The target is a cupin type-2 domain-containing protein from unclassified Candidatus Rokubacteria.

Target sequence: MHYRGGDLEVMVVEVAAERSLTDPMLQGQSSWHLVLEGQALFEVGGARWELLPDESLRLETATPYTIVNPSPTRLRVLSVVSGPRGVECEGGL

Starting antibody Fv, numbered sequentially along each chain: VH: QVQLQQSGPGLVKPSGTLSLTCAVSGASISDGYFWSWVRQSPGRGLEWIGGIYYNGITNYSPSLKSRVTMSVDQPKNQFSLHLTSVTAADTAVYYCARLESLDDYWGQGTLVTVSS VL: DIQLTQSPSSLSVSVGDRVTITCRASQAINRVVAWYQQKPGKAPKLLLYALNYRASGVPSRFSGSGSGTDFTLTISSLQPEDFATYYCQHQYGGIFFGGGTKVEIK

The predicted pose of the binder on its target:
């Protein structure tokens, strides 16, 4: 699922069991991530956060990050990517 | 298979600069992973020094931040560590490593001795 | 910074023993705890990450548990290849290791 409106891009990211997704494309943007299904580890600059369903993480830097699915079941994450600081969100979740 | 190969001098004079390079094969440094340096000494154990992304963004250990710089050479698929104003306390085995995913990869280790 | 204190600093044990190594954080942390194994002359090797997930090729006799400030690594039945030094690690704001626990032959 992938939606774009104004300076906001909304997508559902699926990560297969025991795989990771590295996203260098978010340079210069902030993002918000909500776990829909499964378990996620987010890795940023040596730091790591665990997210379970209905938990979220906001990343305010243009720093690359990695989403890791450590479990034997699929991971689905709702990701919202916005433009530079000061851009208002036009959509709701 | 990802491999990390270290190079650099094993002896550094006090007040000098420790410089090490890590060459990556089996993966591209531009893949967006975080590339780290870790050191180990009998008195201090394992100590993460910091790391760098392909685009130059870094995160350094707070205890070493004032003396550490790192760099990336994308064409050579390499990243480097520079530690300034060294003392005998900086004598350690230095490792480069990729630590942020499902598996870890480590260089072979380089003993750097700080001595006159 | 959140410090990790491992105990004991060393253990003398026999093959087949159940081994438990403790790691205590100076303040509460979530499940973002990893464990590394290191043999003499070698780099450390990831065993467990995010509390209890095993890295590739790690046998099921290695398990992790804990919450808050107290975390453990358990080896259910020690094998000859398990004599090594073990380090805990947290990843709040960076990468930070405990002091290590040496597991030796009795």
């Amino acid at each position: 699922m992938h939606y774009r409106g104004g300076d906001l891009e909304v997508m559902v990211v699926e990560v297969a069991a025991e795989r990771s997704l590295t996203d260098p494309m978010l340079q210069g943007q902030s993002s918000w991530h909500l776990v829909l299904e499964g378990q996620a580890l987010f890795e940023v600059g040596g730091a790591r956060w665990e997210l379970l369903p209905d938990e979220s993480l906001r990343l305010e830097t243009a720093t690359p990050y990695t989403i890791v699915n450590p479990s034997p079941t699929r991971l689905r994450v709702l990701s919202v990517v916005s433009g530079p600081r000061g851009v208002e969100c036009e959509g709701g979740l | 298979q990802v491999q990390l190969q270290q190079s650099g001098p094993g002896l550094v004079k006090p007040s000098g600069t420790l410089s090490l390079t890590c060459a990556v094969s089996g993966a591209s440094i531009s893949d967006g992973y975080f590339w780290s340096w870790v050191r180990q000494s009998p008195g201090r154990g394992l100590e993460w020094i910091g790391g760098i992304y392909y685009n130059g963004i870094t995160n350094y250990s707070p205890s070493l931040k004032s003396r550490v710089t790192m760099s990336v050479d994308q064409p050579k698929n390499q990243f480097s560590l520079h530690l300034t104003s060294v003392t005998a306390a900086d004598t350690a085995v230095y490792y480069c490593a990729r630590l942020e995913s499902l598996d870890d990869y480590w260089g072979q280790g380089t003993l750097v001795t700080v001595s006159s | 910074d959140i410090q990790l204190t491992q105990s004991p600093s060393s253990l003398s044990v026999s093959v087949g023993d159940r081994v438990t190594i403790t790691c205590r954080a100076s303040q509460a942390i979530n499940r973002v705890v990893a464990w590394y194994q290191q043999k003499p002359g070698k780099a450390p090797k990831l065993l467990l990450y995010a509390l209890n997930y095993r890295a590739s090729g790690v046998p099921s006799r290695f398990s992790g548990s804990g919450s808050g400030t107290d975390f453990t690594l358990t080896i259910s039945s020690l094998q000859p290849e398990d004599f090594a030094t073990y380090y805990c690690q947290h990843q709040y704001g960076g990468i930070f290791f405990g002091g290590g626990t040496k597991v030796e032959i009795k």

All structures and binding effects described here are computed predictions, and none has been measured.

The first round combines heavy Y54D+L102D with light Y53K, and ranks far below the starting design. Originally, heavy Y54 rests on target P24, heavy L102 lies against E18, R19 and V68, and light Y53 covers P70 while hydrogen-bonding to Q39. The variant has no reliable pose. Trading these packing groups for charges is probably costly, though the blame cannot be apportioned.

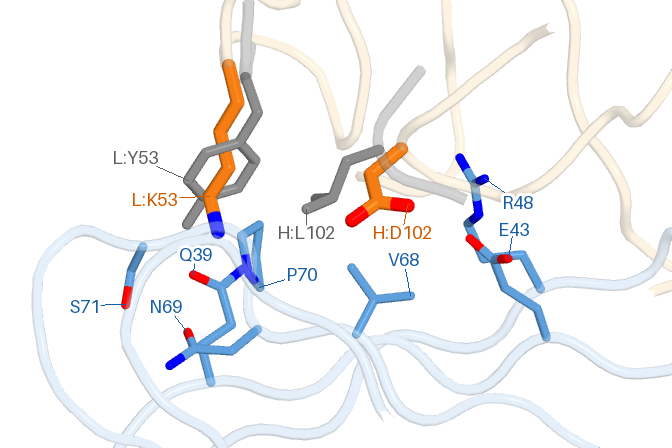
Light Y53K and heavy L102D, overlaid on the earlier pose near target Q39, V68 and P70, with old side chains gray, new ones orange and target residues blue. Throughout, dashed lines are the polar contacts of just the one model drawn; the discussion ignores those that don't recur across predictions.

Heavy Y53M with light V32Y+G94N also ranks far lower. Heavy Y53 normally hydrogen-bonds to the backbone of target loop residues G45 and P64, and methionine lacks its hydroxyl. Both light substitutions add bulk, at 32 beside target R48 and at 94 near G46 and A47. No dependable pose emerges to separate these effects.

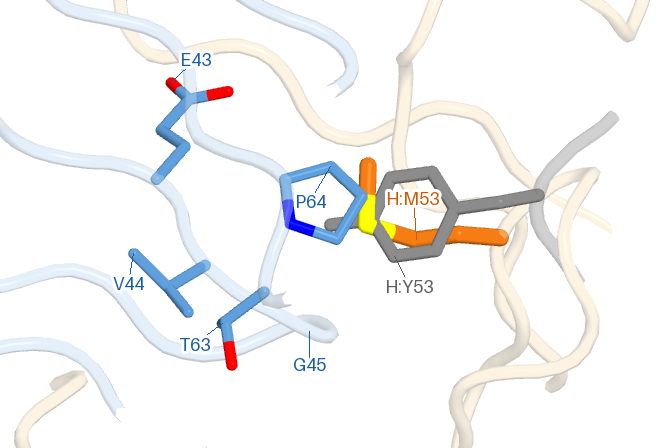
Heavy Y53M near target G45, T63 and P64.

Heavy G32N, in CDR-H1, is expected to reduce affinity. The glycine only grazes target T22 and P64, whereas asparagine meets D23, and heavy S101 gains a hydrogen bond to target E43. These added contacts do not explain the decline.

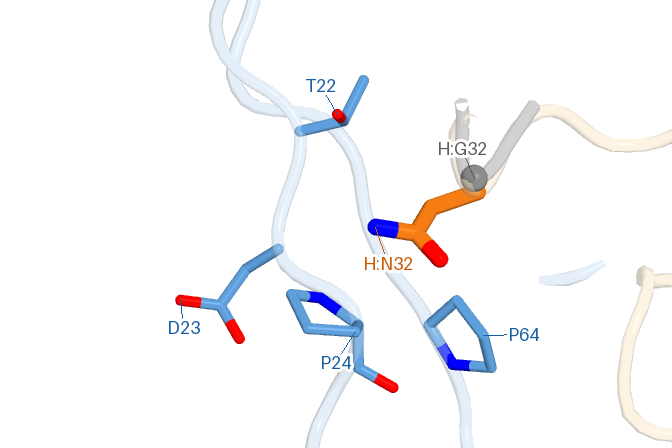
Heavy G32N near target T22, D23, P24 and P64.

With heavy I57H, predicted binding is essentially unchanged. This CDR-H2 position gives up its packing against target T63 and merely brushes A62 and P64, while heavy N55 settles against P64. The loss and gain may offset each other, and the starting design remains the incumbent.

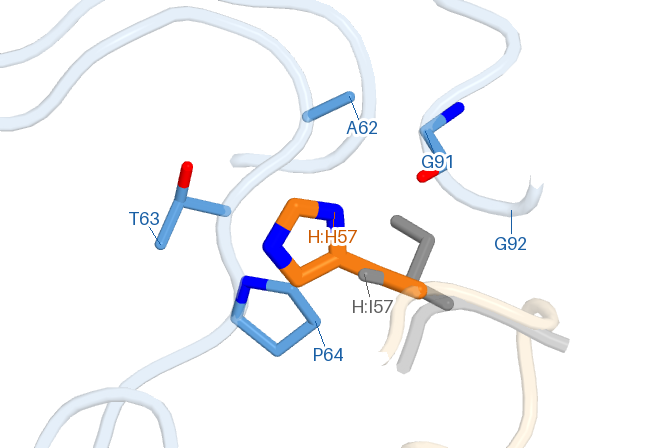
Heavy I57H beside target A62, T63 and P64.

Heavy E100T ranks higher and becomes the incumbent. The CDR-H3 glutamate lay against target E43, putting like charges close together. Neutral threonine makes only glancing contact with E43 and R48, while neighbouring heavy S101 gains hydrogen bonds to both and packs against V68. Relief of repulsion is the likely benefit, apparently outweighing the lost packing of light R31 against target E50.

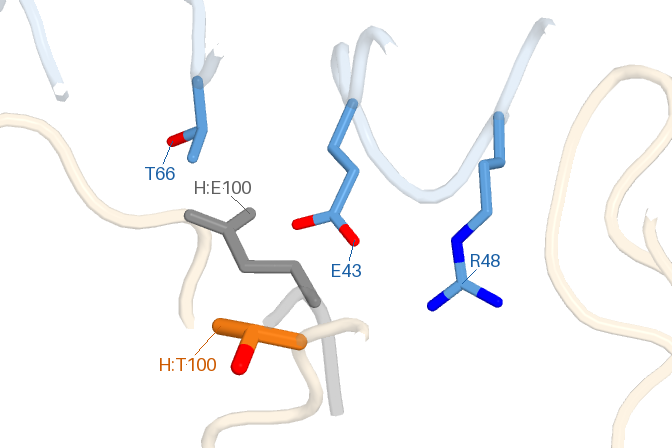
Heavy E100T near target E43, R48 and T66.

Heavy F34W+T100K with light Q91H ranks far below the new incumbent and yields no trustworthy pose. Heavy F34 had covered target G45 and G46, where tryptophan may not fit. Lysine could complement E43 but also repel R48. Histidine may fail to reproduce the hydrogen bonds of light Q91 to target R48 and the G46 backbone. Any of these could be responsible.

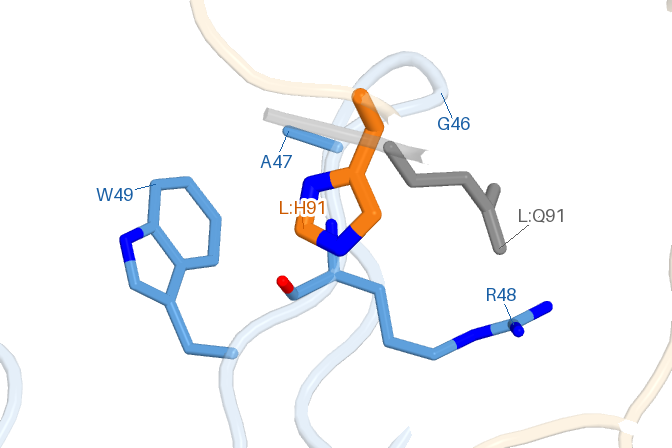
Light Q91H, overlaid on the earlier pose beside target G46, A47, R48 and W49.

Predicted binding is greatly reduced by light N30D. The CDR-L1 asparagine has no persistent target contact, and the variant cannot be placed reliably. A new negative charge in the vicinity of target E50 might be unfavourable, but the contacts establish no cause.

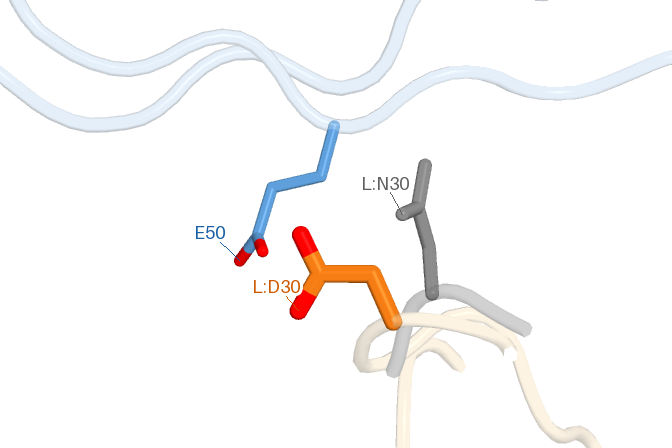
Light N30D, overlaid on the earlier pose with target E50.

Light G94H is expected to reduce affinity sharply. Where the CDR-L3 glycine skimmed target G46 and A47, histidine forms a main-chain hydrogen bond with G46. Light Y53 also reaches S71, but light Q91 loses its main-chain bond with R48 and light Y49 leaves L41. The new bond seems to come at the expense of a better alignment along the target strand.

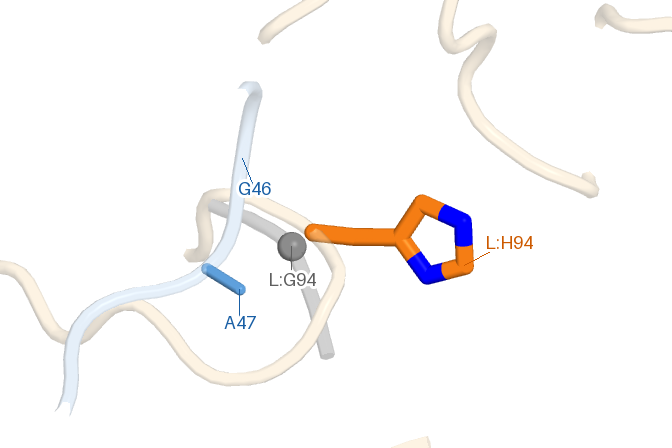
Light G94H beside target G46 and A47.

Heavy T100N+L102V with light G93R ranks much lower. Leucine at the CDR-H3 position packed against target R19 and V68, while the shorter valine scarcely reaches V68. Heavy N100 and light R93 make only marginal contacts, as their predecessors did. Lost packing is a plausible cause, although it is not tested separately.

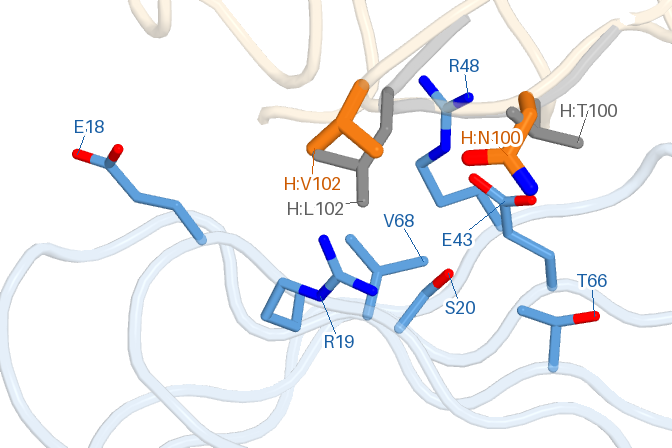
Heavy L102V and T100N near target R19, E43, R48 and V68.

Predicted binding is improved by light N30D+V32L+N52H, and this variant becomes the incumbent, retaining heavy E100T. Light V32 packed only against target R48. Leucine spreads across the strand residues L41, R48, W49 and E50, and its backbone hydrogen-bonds to R48. Heavy L102 additionally meets target S20, while the salt bridge from light R31 to target E50 disappears.

Light D30 only brushes R48, and light H52 makes no lasting contact. The leucine's broader packing is therefore an attractive explanation, but no variant isolates V32L. Since N30D alone ranked far lower, its presence here shows that a substitution's fate can depend on its companions.

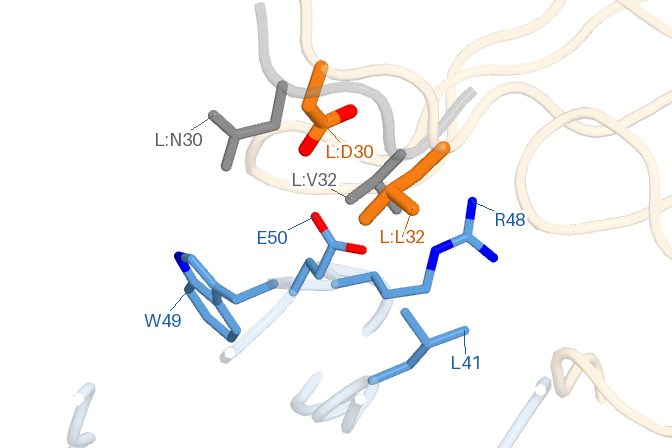
Light V32L and N30D near target L41, R48, W49 and E50.

Light V33I ranks far lower. The valine has no regular target contact, and isoleucine makes only a faint one with R48. The contacts leave the result unexplained, though the larger side chain could disturb the loop that presents light L32.

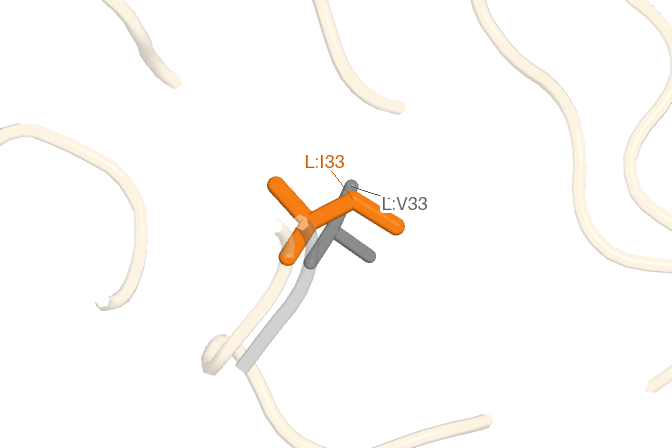
Light V33I, with no target residue close enough to be drawn.

For heavy S101M, predicted binding is reduced. Methionine keeps the backbone hydrogen bond to target E43 and packs against L41, E43, R48 and V68, but cannot make the serine hydroxyl's bonds to E43 and R48. Heavy Y53 also loses its bond to target P64, and other packing loosens. A small polar group appears to suit this charged pair better than added nonpolar surface.

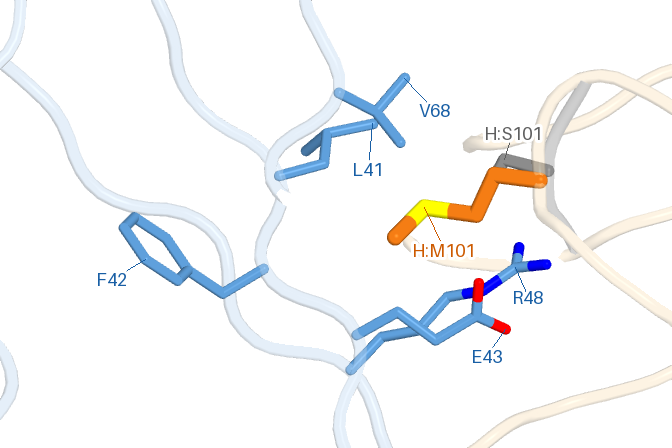
Heavy S101M among target L41, E43, R48 and V68.

Heavy S30R ranks about level with the incumbent, which is retained. Serine and arginine alike make only slight contact with target P24, consistent with a tolerant position at the rim. The salt bridge between light R31 and target E50 returns without evident benefit.

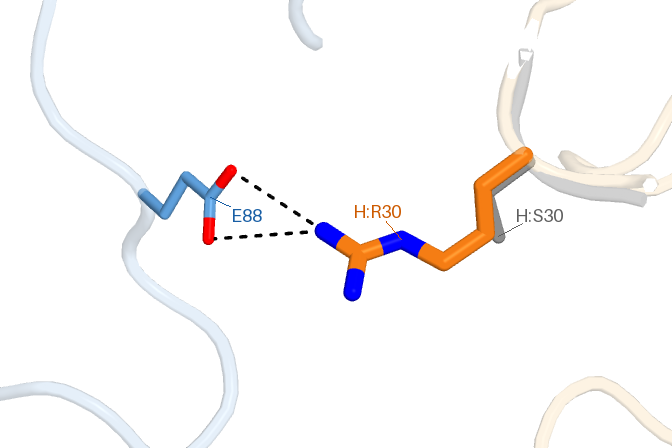
Heavy S30R shown with target E88.

A large reduction in predicted binding follows light Y49D. The framework tyrosine lay against target P70, whereas aspartate forms a salt bridge with R48. Meanwhile, heavy S101 loses hydrogen bonds to E43 and R48, heavy L102 leaves S20, and light D30 approaches the like-charged E50. The new ion pair probably competes for an arginine that was already well partnered.

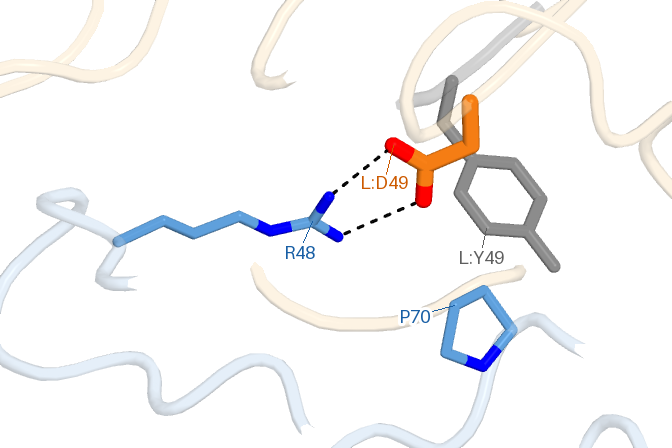
Light Y49D with target R48 and P70.

Heavy G32L+Y54W with light Q91R ranks far lower. Heavy L32 gains packing against target T22 as heavy Y33 loses it. Heavy W54 gives up the tyrosine's packing on P24 and its hydrogen bonds to the P24 and M25 backbone. Light R91 keeps the main-chain bond with R48 but loses the glutamine's other hydrogen bonds and sets positive charge beside that arginine. The individual costs remain unresolved.

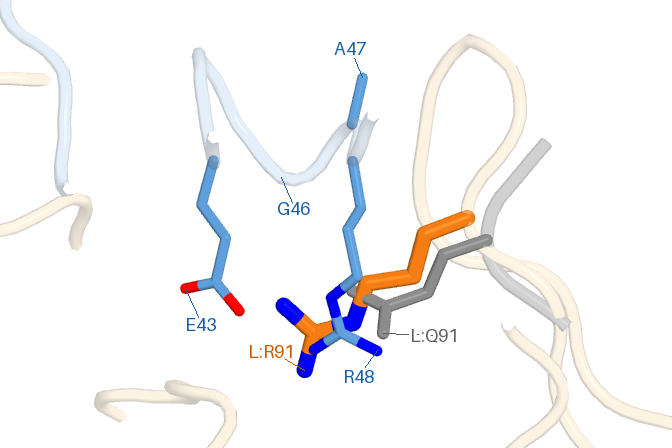
Light Q91R near target E43, G46, A47 and R48.

Light L32T is expected to reduce affinity greatly. Threonine preserves the backbone hydrogen bond and packing with target R48 but loses L41, W49 and E50. Farther away, heavy Y54 loses its bonds to P24 and M25. This single substitution suggests that the leucine's nonpolar reach matters, and that the backbone bond alone is insufficient.

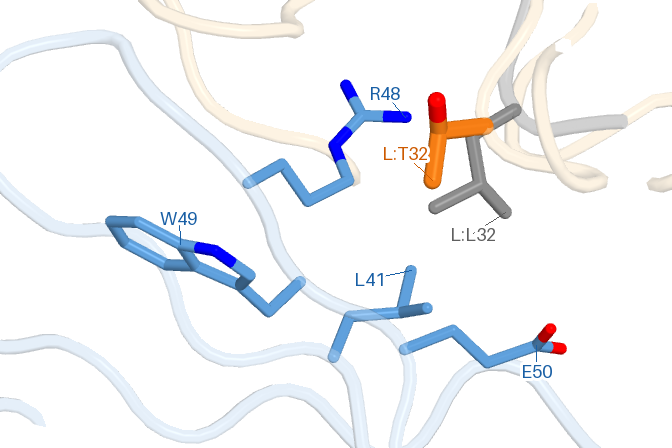
Light L32T beside target L41, R48, W49 and E50.

The best design overall carries heavy E100T and light N30D+V32L+N52H. It ranks far higher than the start, and its interface is predicted with confidence.

Final sequence: VH: QVQLQQSGPGLVKPSGTLSLTCAVSGASISDGYFWSWVRQSPGRGLEWIGGIYYNGITNYSPSLKSRVTMSVDQPKNQFSLHLTSVTAADTAVYYCARLTSLDDYWGQGTLVTVSS VL: DIQLTQSPSSLSVSVGDRVTITCRASQAIDRLVAWYQQKPGKAPKLLLYALHYRASGVPSRFSGSGSGTDFTLTISSLQPEDFATYYCQHQYGGIFFGGGTKVEIK

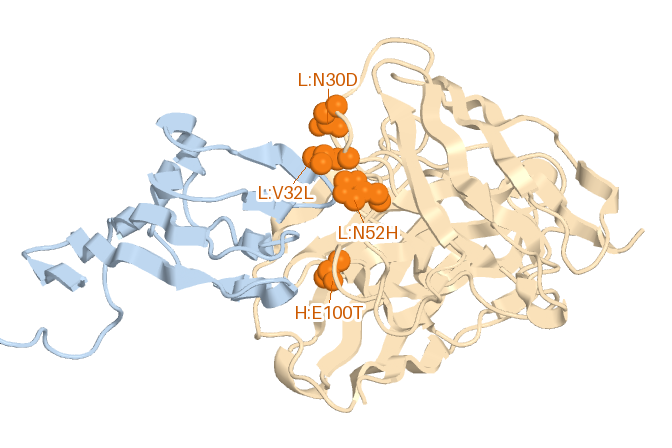
The final complex, with the target pale blue, the binder pale orange and side chains that differ from the start as orange spheres.

Against this target, the predictions favor a binder organised around E43 and R48. Heavy 100 is better neutral than acidic, heavy 101 suits a small hydroxyl side chain, and light Q91 supplies uncharged hydrogen bonds to R48 and the G46 backbone. Light 32 favors leucine, long and nonpolar enough to span target L41 and R48 through E50, while light Y49 provides an aromatic face for P70.

Other supports appear worth keeping, though they were changed only in combination. Heavy F34 covers the G45–G46 turn, heavy Y53 and Y54 offer rings and hydrogen bonds to the loops around P64 and P24, heavy L102 packs against E18 through S20 and V68, and light Y53 engages Q39 and P70. Heavy 30 and 57 tolerate the changes tried.

The predictions disfavor like charges beside E43 or R48, added bulk at heavy 32 or light 33 and 94, and any new salt bridge or packing contact that displaces the hydrogen bonds already in place.